# Nanobody mutations at a helical site on a bacterial alpha/beta fold hydrolase

A tryptophan was the most distinctive residue at this site on the target, a bacterial alpha/beta fold hydrolase. It sat among helices rich in leucine and alanine, close to a histidine in a loop. Every structure and outcome here came from a prediction model, and no binding was measured.

Target sequence: MLAYERIGRGSPLVLIHGVGHDRSAWRPVLTELSDQRELIALDLPGHGASSPLATDRAYTVEAYADAVRGAINDLGLERPHVAGNSLGGAIALELARSGDARSATALAPIGFWSPAEIRFTMASLRSTRALNRALRPLIPALLGHPWARAVLLAQFYGRPARLSPADARAAAEAFATSTALPVTLPHTRNYRFTAEPPISVPVTIAWGTRDRLLLPRQARHAQAILPSATHVRLNGCGHVPMSDDPQKVAATLLHGSKTSP

Starting nanobody (VHH): ELQLVESGGGLVQAGGSLTVSCAASGRTSGIVLSGWSRQAPGKERELVAGILANGFIAYADTVKGRFTISRDNAKNTLYLQMNSLKPEDTAMYYCAAVVRLPSGKRRLYWGQGTQVTVSG

Folding the sequences together gives this model.
């Protein structure tokens, strides 16, 4: 069973974080959502408090989707709404494709990238992990300052000063100590989202205009591949937008998870 | 390319003091953090003191109150004054810099290291 936090009431909405993070990445939006949705924020395999995949299993998007499907079943959820950020965005889209979700909302999903963009993203993630590991003894003091958050976190956040010191410290620590991040990158770098087989449930794709990890031109590629999806511009948001504009992100998640029996 | 060269290491008795320095050369623009790390035998390299471009200074708890980081921008030199040294401070000490590249990416650079050995 994957580790999770379950809060709120209403239609079930499963929240899936990106590589190197954990379920706490969703904290900025939980209050905005919990009166209208039953939120299930998961830790992916090898992230947060969740056990890793079996040692012989490659950390592919498919393997992650299989694990989330298993958690959905173990929780007794039947085709919940799903939402994800980055890697979690691709997982949400694949769960919708396979019939395991009633709707999918993807925030800056992987899979719409060019070969050069893949190389940039992989190098950026490896460099960030190395930096966060080097900074671990100084993290409590550095990330207490808004300027330090702005300087050190700008690639991932559009408004890094809005991330609380506690959340910034947790995110940096999660990235530094993630065992799943280094084993995931080789198995997801070749992932490409394809239009076939089609997704038959509502899809929303949202992209931050200040995304410096998955550059916003990828949103145009996603629009070309999924023209029937709802496409949302998150003005001023970065790659991890939940703290950048919690109200706009929450509104996007609510709209994308409307109940339509 | 940014290059960092440390000097000033050596053998010192417990309770003693030592200053190590780091000369920066080559591409020095874009440095957002300069610092000192150390690597004891069998351990990972970790930063123990850092100074941001705006002058904010942070220390690891294990050295706070005993170590002082400073820089001389005219000489492109970073210093670590180490007082009240303990045998546990024995390590290879590395100068580090974090650079913001034009692409927006952060890159961490290291020097070659200077050995500090605390006997006693």
């Amino acid at each position: 069973m994957l580790a999770y936090e379950r809060i709120g009431r209403g239609s079930p909405l499963v929240l899936i974080h990106g590589v190197g993070h954990d379920r706490s990445a969703w904290r900025p939006v939980l209050t905005e959502l919990s009166d209208q949705r039953e939120l299930i924020a998961l830790d992916l395999p090898g992230h947060g408090a969740s056990s890793p995949l079996a040692t012989d299993r490659a950390y592919t998007v498919e393997a992650y989707a299989d694990a989330v499907r298993g958690a959905i079943n173990d929780l007794g959820l039947e085709r919940p709404h799903v939402a994800g950020n980055s890697l979690g965005g691709a997982i949400a889209l694949e769960l919708a494709r396979s019939g395991d979700a009633r709707s999918a909302t993807a925030l800056a999903p992987i899979g719409f990238w060019s070969p050069a963009e893949i190389r940039f993203t992989m190098a950026s993630l490896r460099s960030t992990r190395a930096l966060n590991r080097a900074l671990r003894p100084l993290i409590p003091a550095l990330l207490g300052h808004p300027w330090a958050r702005a300087v050190l976190l700008a690639q991932f956040y559009g408004r890094p000063a809005r991330l609380s010191p506690a959340d910034a410290r947790a995110a940096a620590e999660a990235f530094a100590t993630s065992t799943a991040l280094p084993v995931t990158l080789p198995h997801t770098r070749n992932y490409r989202f394809t239009a076939e087989p089609p997704i038959s449930v509502p899809v929303t794709i949202a992209w931050g205009t200040r995304d410096r990890l998955l550059l916003p031109r990828q949103a145009r590629h996603a629009q070309a591949i999924l023209p029937s999806a709802t496409h949302v511009r998150l003005n001023g948001c970065g790659h991890v937008p939940m703290s950048d504009d919690p109200q706009k992100v929450a509104a996007t998640l609510l709209h994308g998870s409307k109940t339509s029996p | 390319e940014l290059q960092l060269v440390e000097s000033g290491g050596g053998l010192v008795q417990a309770g003693g003091s030592l200053t190590v320095s780091c000369a920066a050369s080559g591409r020095t623009s874009g440095i957002v953090l300069s610092g000192w790390s150390r690597q004891a035998p069998g351990k990972e390299r970790e930063l123990v003191a850092g100074i941001l471009a705006n002058g904010f200074i942070a220390y690891a708890d294990t050295v706070k109150g005993r170590f002082t980081i400073s820089r001389d921008n005219a000489k492109n030199t970073l210093y670590l004054q180490m007082n009240s040294l303990k045998p546990e401070d024995t390590a290879m000490y590395y100068c580090a810099a974090v650079v913001r590249l034009p692409s927006g990416k952060r890159r961490l650079y290291w020097g070659q290291g200077t050995q500090v050995t605390v006997s006693g």

Numbering runs sequentially along each chain, without an antibody scheme. Each candidate was made from the best design so far and compared with it.

## 1. V98K

V98, in the binder's CDR3, rested against target L131. With lysine there, the candidate was predicted to bind worse. It had no reliable pose, but a charged side chain was probably a poor partner for leucine.

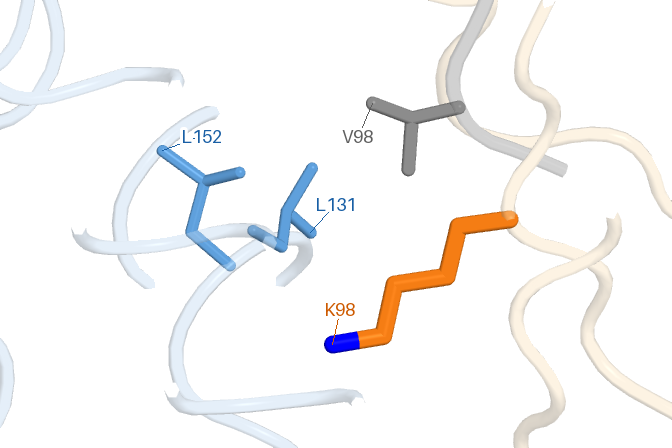
V98K with target L131 and L152, showing the old side chain in gray, the new one in orange and target residues in blue. The close-ups each come from a single predicted structure, whose polar contacts are dashed; some don't hold up in repeat predictions, and the text doesn't count them.

## 2. L33V

Binder L33 in CDR1 only grazed target L135. Shortening it to valine gave worse predicted binding and an uncertain placement. So faint a starting contact did not explain the loss.

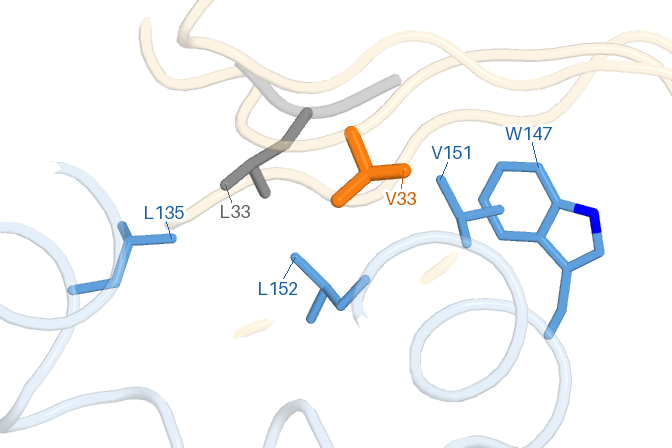
L33V with target L135, W147, V151 and L152.

## 3. L52H

In the binder's CDR2, L52 nestled against target L142, W147 and A148. The histidine version was predicted to bind worse. Its contacts could not be trusted, though a polar ring likely suited this greasy patch less well than leucine.

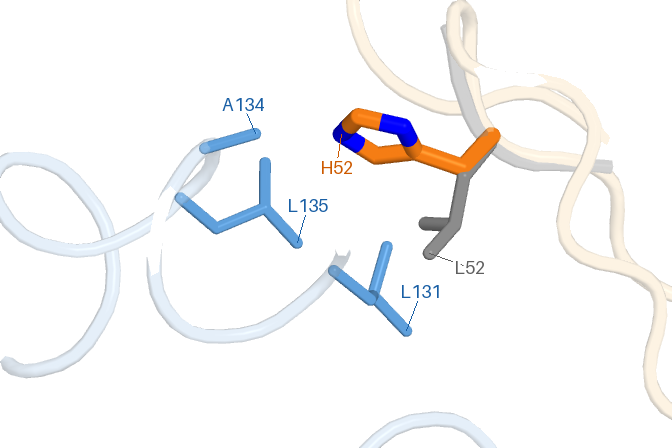
L52H with target L131, A134 and L135, the old binder laid onto the new pose.

## 4. V98M

This mutation replaced binder V98, still against target L131, with methionine. The candidate was predicted to bind worse and could not be placed with confidence. Since methionine is nonpolar, charge alone could not account for both results here, and the position may have preferred a compact side chain.

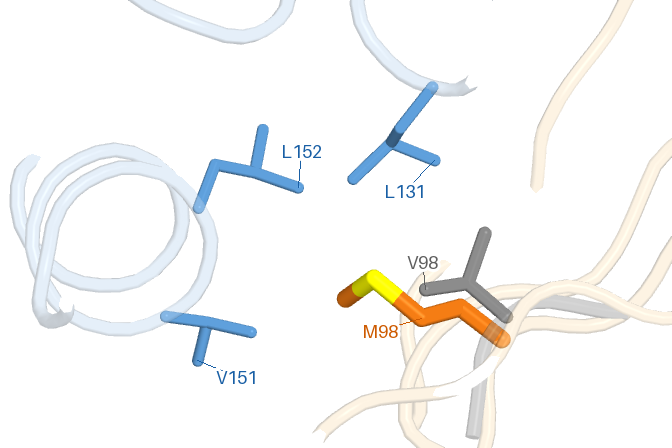
V98M with target L131, V151 and L152.

## 5. Y59F

Binder Y59 in CDR2 brushed target L138, and phenylalanine removed only its hydroxyl. Predicted binding was worse. No dependable pose emerged, and the contacts offered no explanation.

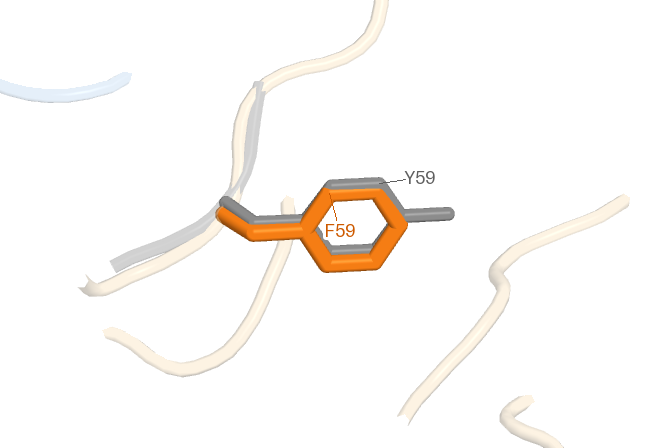
Y59F with the old binder laid onto the new pose and no target residue near enough to draw.

## 6. A58V

A58 in the binder's CDR2 lay against target L142. With valine, the design was predicted to bind worse. The pose was uncertain, but there may have been too little room for a branched side chain.

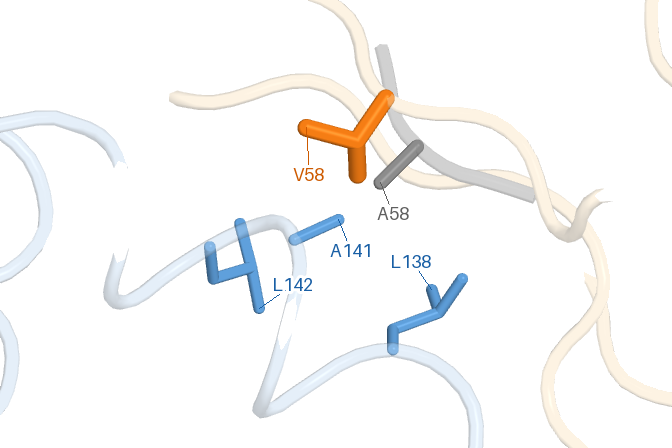
A58V with target L138, A141 and L142.

## 7. Y59L

Leucine replaced binder Y59, at the fringe of target L138. The candidate was predicted to bind about as well, and the start remained the best design so far. Without a reliable pose, it was unclear why leucine was tolerated when phenylalanine was not.

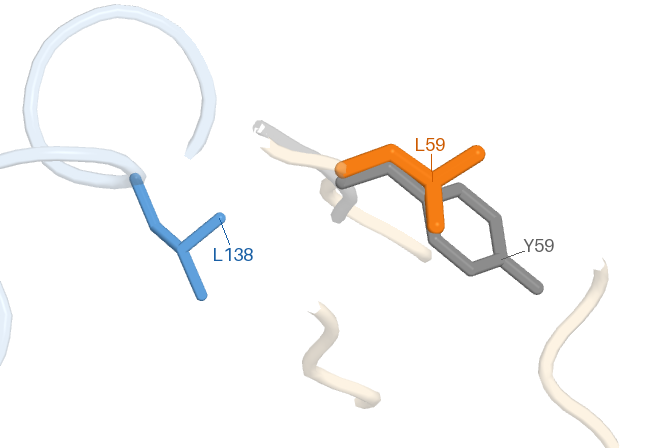
Y59L with target L138.

## 8. N54D

Binder N54 in CDR2 leaned on target W147. Aspartate kept nearly the same shape and added a negative charge. This candidate was predicted to bind far better, and N54D was carried forward.

D54 still touched W147 and now formed a hydrogen bond to target H145. Its neighbors gained contacts too: binder V32 and A53 met target W147, and binder L52 met target H145. A carboxylate is a stronger hydrogen bond acceptor than an amide, so it plausibly anchored CDR2 at the histidine and helped seat the surrounding residues on the tryptophan.

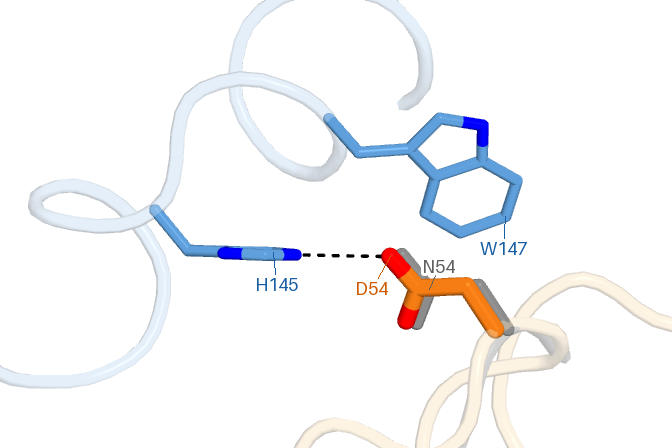
N54D with target H145 and W147.

## 9. F56V

In the new best design so far, binder F56 in CDR2 lay against target H145. Valine there was predicted to bind far worse. No trustworthy pose resulted, but a short, branched side chain probably could not cover the histidine as a flat ring did.

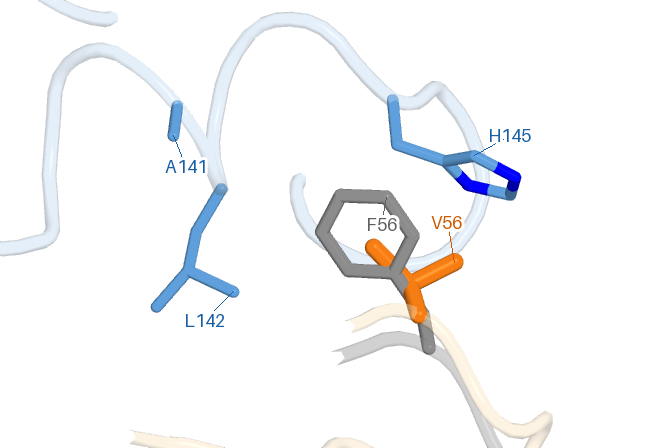
F56V with target A141, L142 and H145.

## 10. F56L

Leucine, closer in size to phenylalanine, next replaced binder F56 beside target H145. Predicted binding was again far worse, with the placement unresolved. Hydrophobicity alone seemed insufficient, which pointed to the ring's shape or reach.

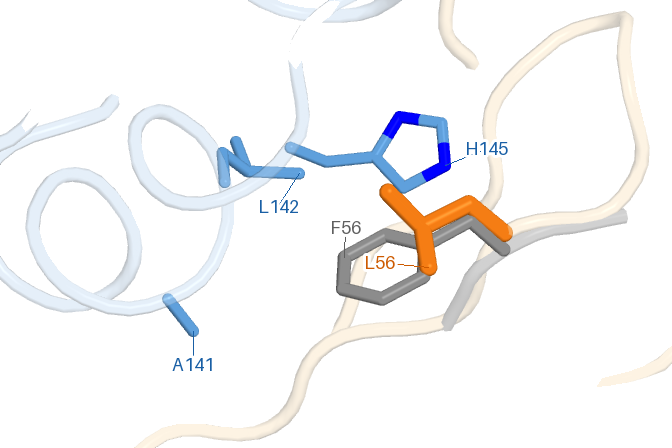
F56L with target A141, L142 and H145.

## 11. R106L

Binder R106 in CDR3 touched target L131 and made hydrogen bonds to target T128 and the backbone of L152. With leucine in its place, the candidate was predicted to bind better, so R106L joined N54D.

L106 gave up those hydrogen bonds and packed against target L131 and L152. Elsewhere, binder K105 gained contact with target S124, while binder A60 lost contact with target P137. A leucine between leucines likely fitted better than arginine, whose hydrogen bonds may not have repaid the cost of drawing its charge out of water.

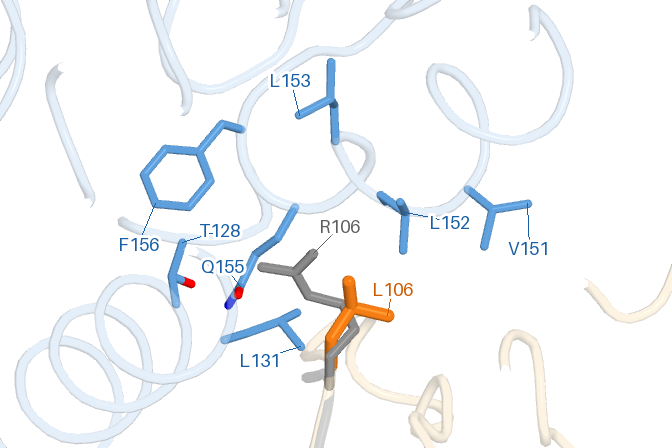
R106L with nearby target residues, including T128, L131 and L152.

## 12. D54E

Binder D54 was hydrogen bonded to target H145 and rested on W147. Glutamate preserved the charge and added one methylene. The candidate was predicted to bind far worse.

E54 kept those same contacts, but binder L33 lost target L142 and binder A53 lost target W147. The longer side chain may have reached the histidine only by nudging its neighbors off the surface. Keeping a hydrogen bond did not guarantee keeping the fit around it.

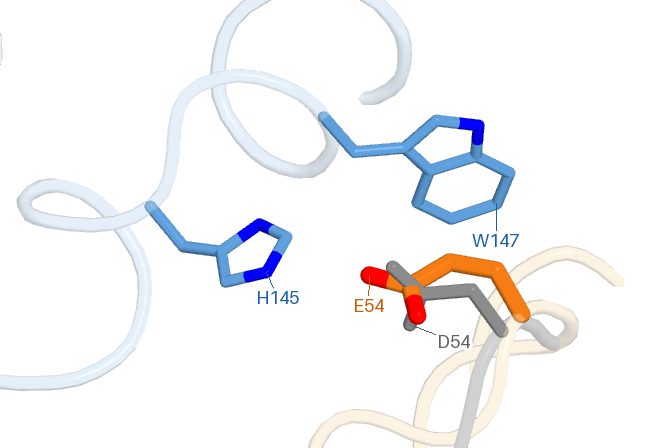
D54E with target H145 and W147.

## 13. A53R

A53 in the binder's CDR2 touched target W147. Swapping it for arginine left predicted binding essentially unchanged, and alanine stayed. R53 also lay against the tryptophan, perhaps using its hydrocarbon stem while the charged tip remained in water.

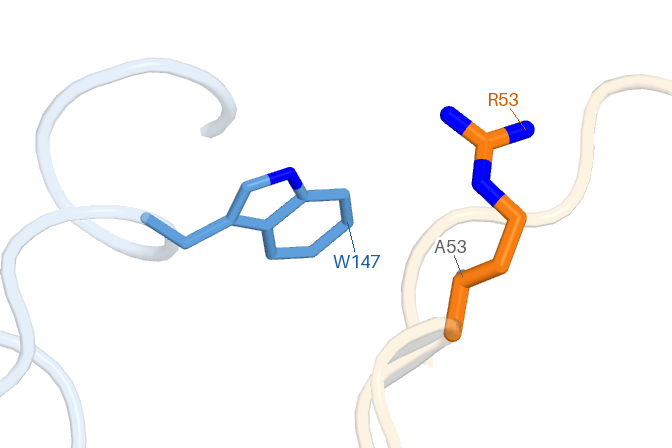
A53R with target W147.

## 14. F56T

In the best design so far, binder F56 contacted target A141, L142 and H145. The threonine candidate was predicted to bind far worse.

T56 reached only H145, and the hydrogen bond from binder D54 to that histidine disappeared. Together with the valine and leucine results, this suggested that the phenyl ring both covered the nonpolar surface and supported the polar contact next door.

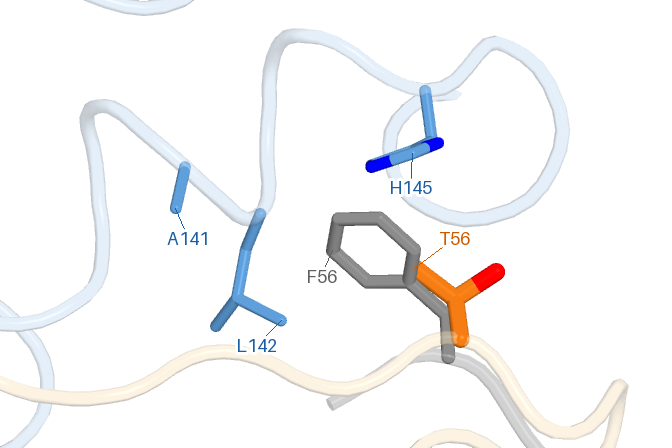
F56T with target A141, L142 and H145.

## 15. L52P

Proline replaced binder L52, which sat against target L142, W147 and A148. Predicted binding became far worse.

P52 retained only W147, and the pose shifted. Binder L33 came away from target L142, and binder S103 from target F120. A close approach of like charges, binder R100 and target R212, also vanished, evidently without making up for the losses. Proline probably filled the patch poorly and may have distorted CDR2.

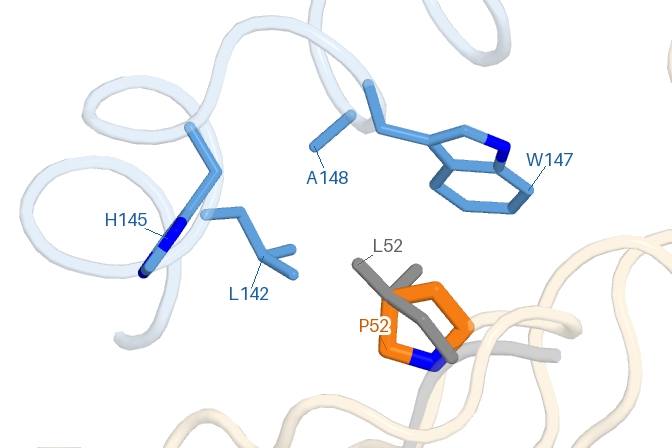
L52P with target L142, H145, W147 and A148.

## 16. D54P

This mutation put proline at binder D54, the partner of target H145 and W147. The candidate was predicted to bind far worse.

P54 made no consistent target contact, and the binder moved. Its A53, F56 and S103 lost target W147, L142 and F120, respectively. Proline's side chain cannot accept a hydrogen bond and its ring restricts the backbone, either of which could have unseated the loop.

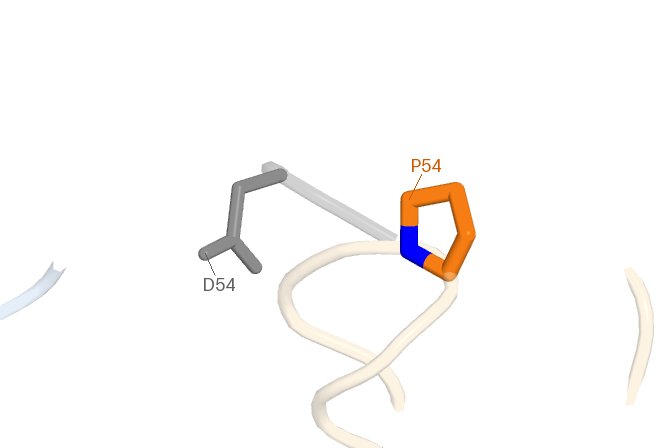
D54P with the old binder laid onto the new pose and no target residue near enough to draw.

## 17. K105M

Binder K105 in CDR3 touched target S124. With methionine there, the design was predicted to bind better, and the mutation was kept.

M105 lay across target F120, A123 and S124, and the backbone of binder L106 gained a hydrogen bond to target S127. Methionine has much of lysine's reach without its charge, which likely let it settle on the phenylalanine and alanine and bring CDR3 closer to the helix.

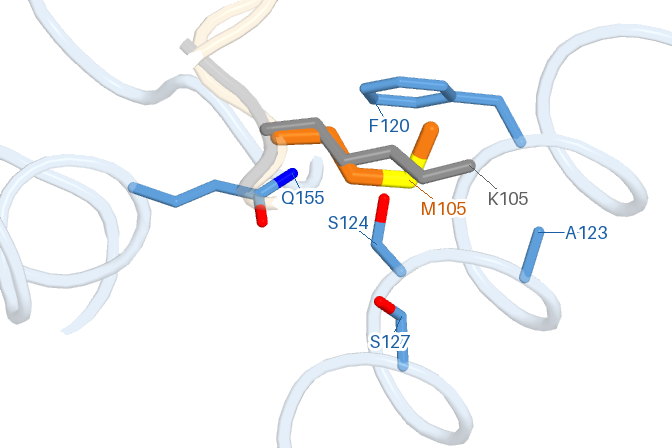
K105M with target F120, A123, S124, S127 and Q155.

## What this target wanted from a binder

The best design overall carried N54D, R106L and K105M, and it was predicted to bind far better than the start, with a confidently modelled interface.

Final sequence: ELQLVESGGGLVQAGGSLTVSCAASGRTSGIVLSGWSRQAPGKERELVAGILADGFIAYADTVKGRFTISRDNAKNTLYLQMNSLKPEDTAMYYCAAVVRLPSGMLRLYWGQGTQVTVSG

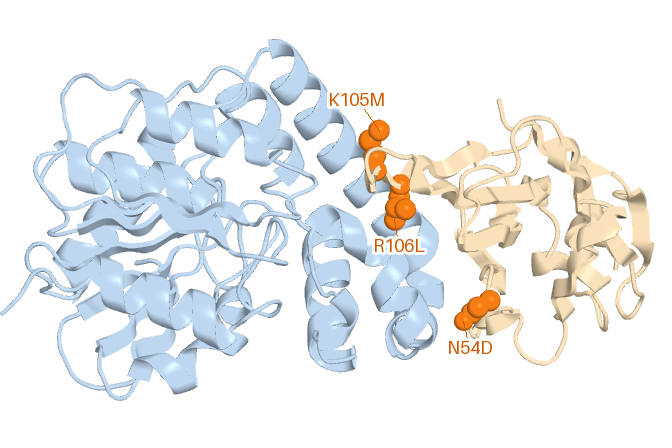
The whole final complex, with the target in pale blue, the binder in pale orange and side chains that differ from the start as orange spheres.

The predictions favored a mostly nonpolar binding face with a precisely placed polar anchor. In the binder's CDR2, that meant aspartate at 54 for target H145 and W147, a phenyl ring at 56 over target A141, L142 and H145, leucine at 52 against target L142, W147 and A148, and a small alanine at 58. Binder position 53 was more forgiving and accepted arginine.

In CDR3, they favored uncharged, hydrophobic side chains: methionine at 105 toward target F120, leucine at 106 against target L131 and L152, and compact valine at 98 on target L131. Binder V32, L33, S103 and L108 extended the interface, as did framework L47 and W110 around target A134, though of these only L33 was varied.

The predictions argued most strongly against lengthening the binder's aspartate at 54, trading the ring at 56 for a smaller side chain, or putting proline at 52 or 54. They also disfavored histidine at 52, long side chains at 98, valine at 33 or 58, and phenylalanine at 59.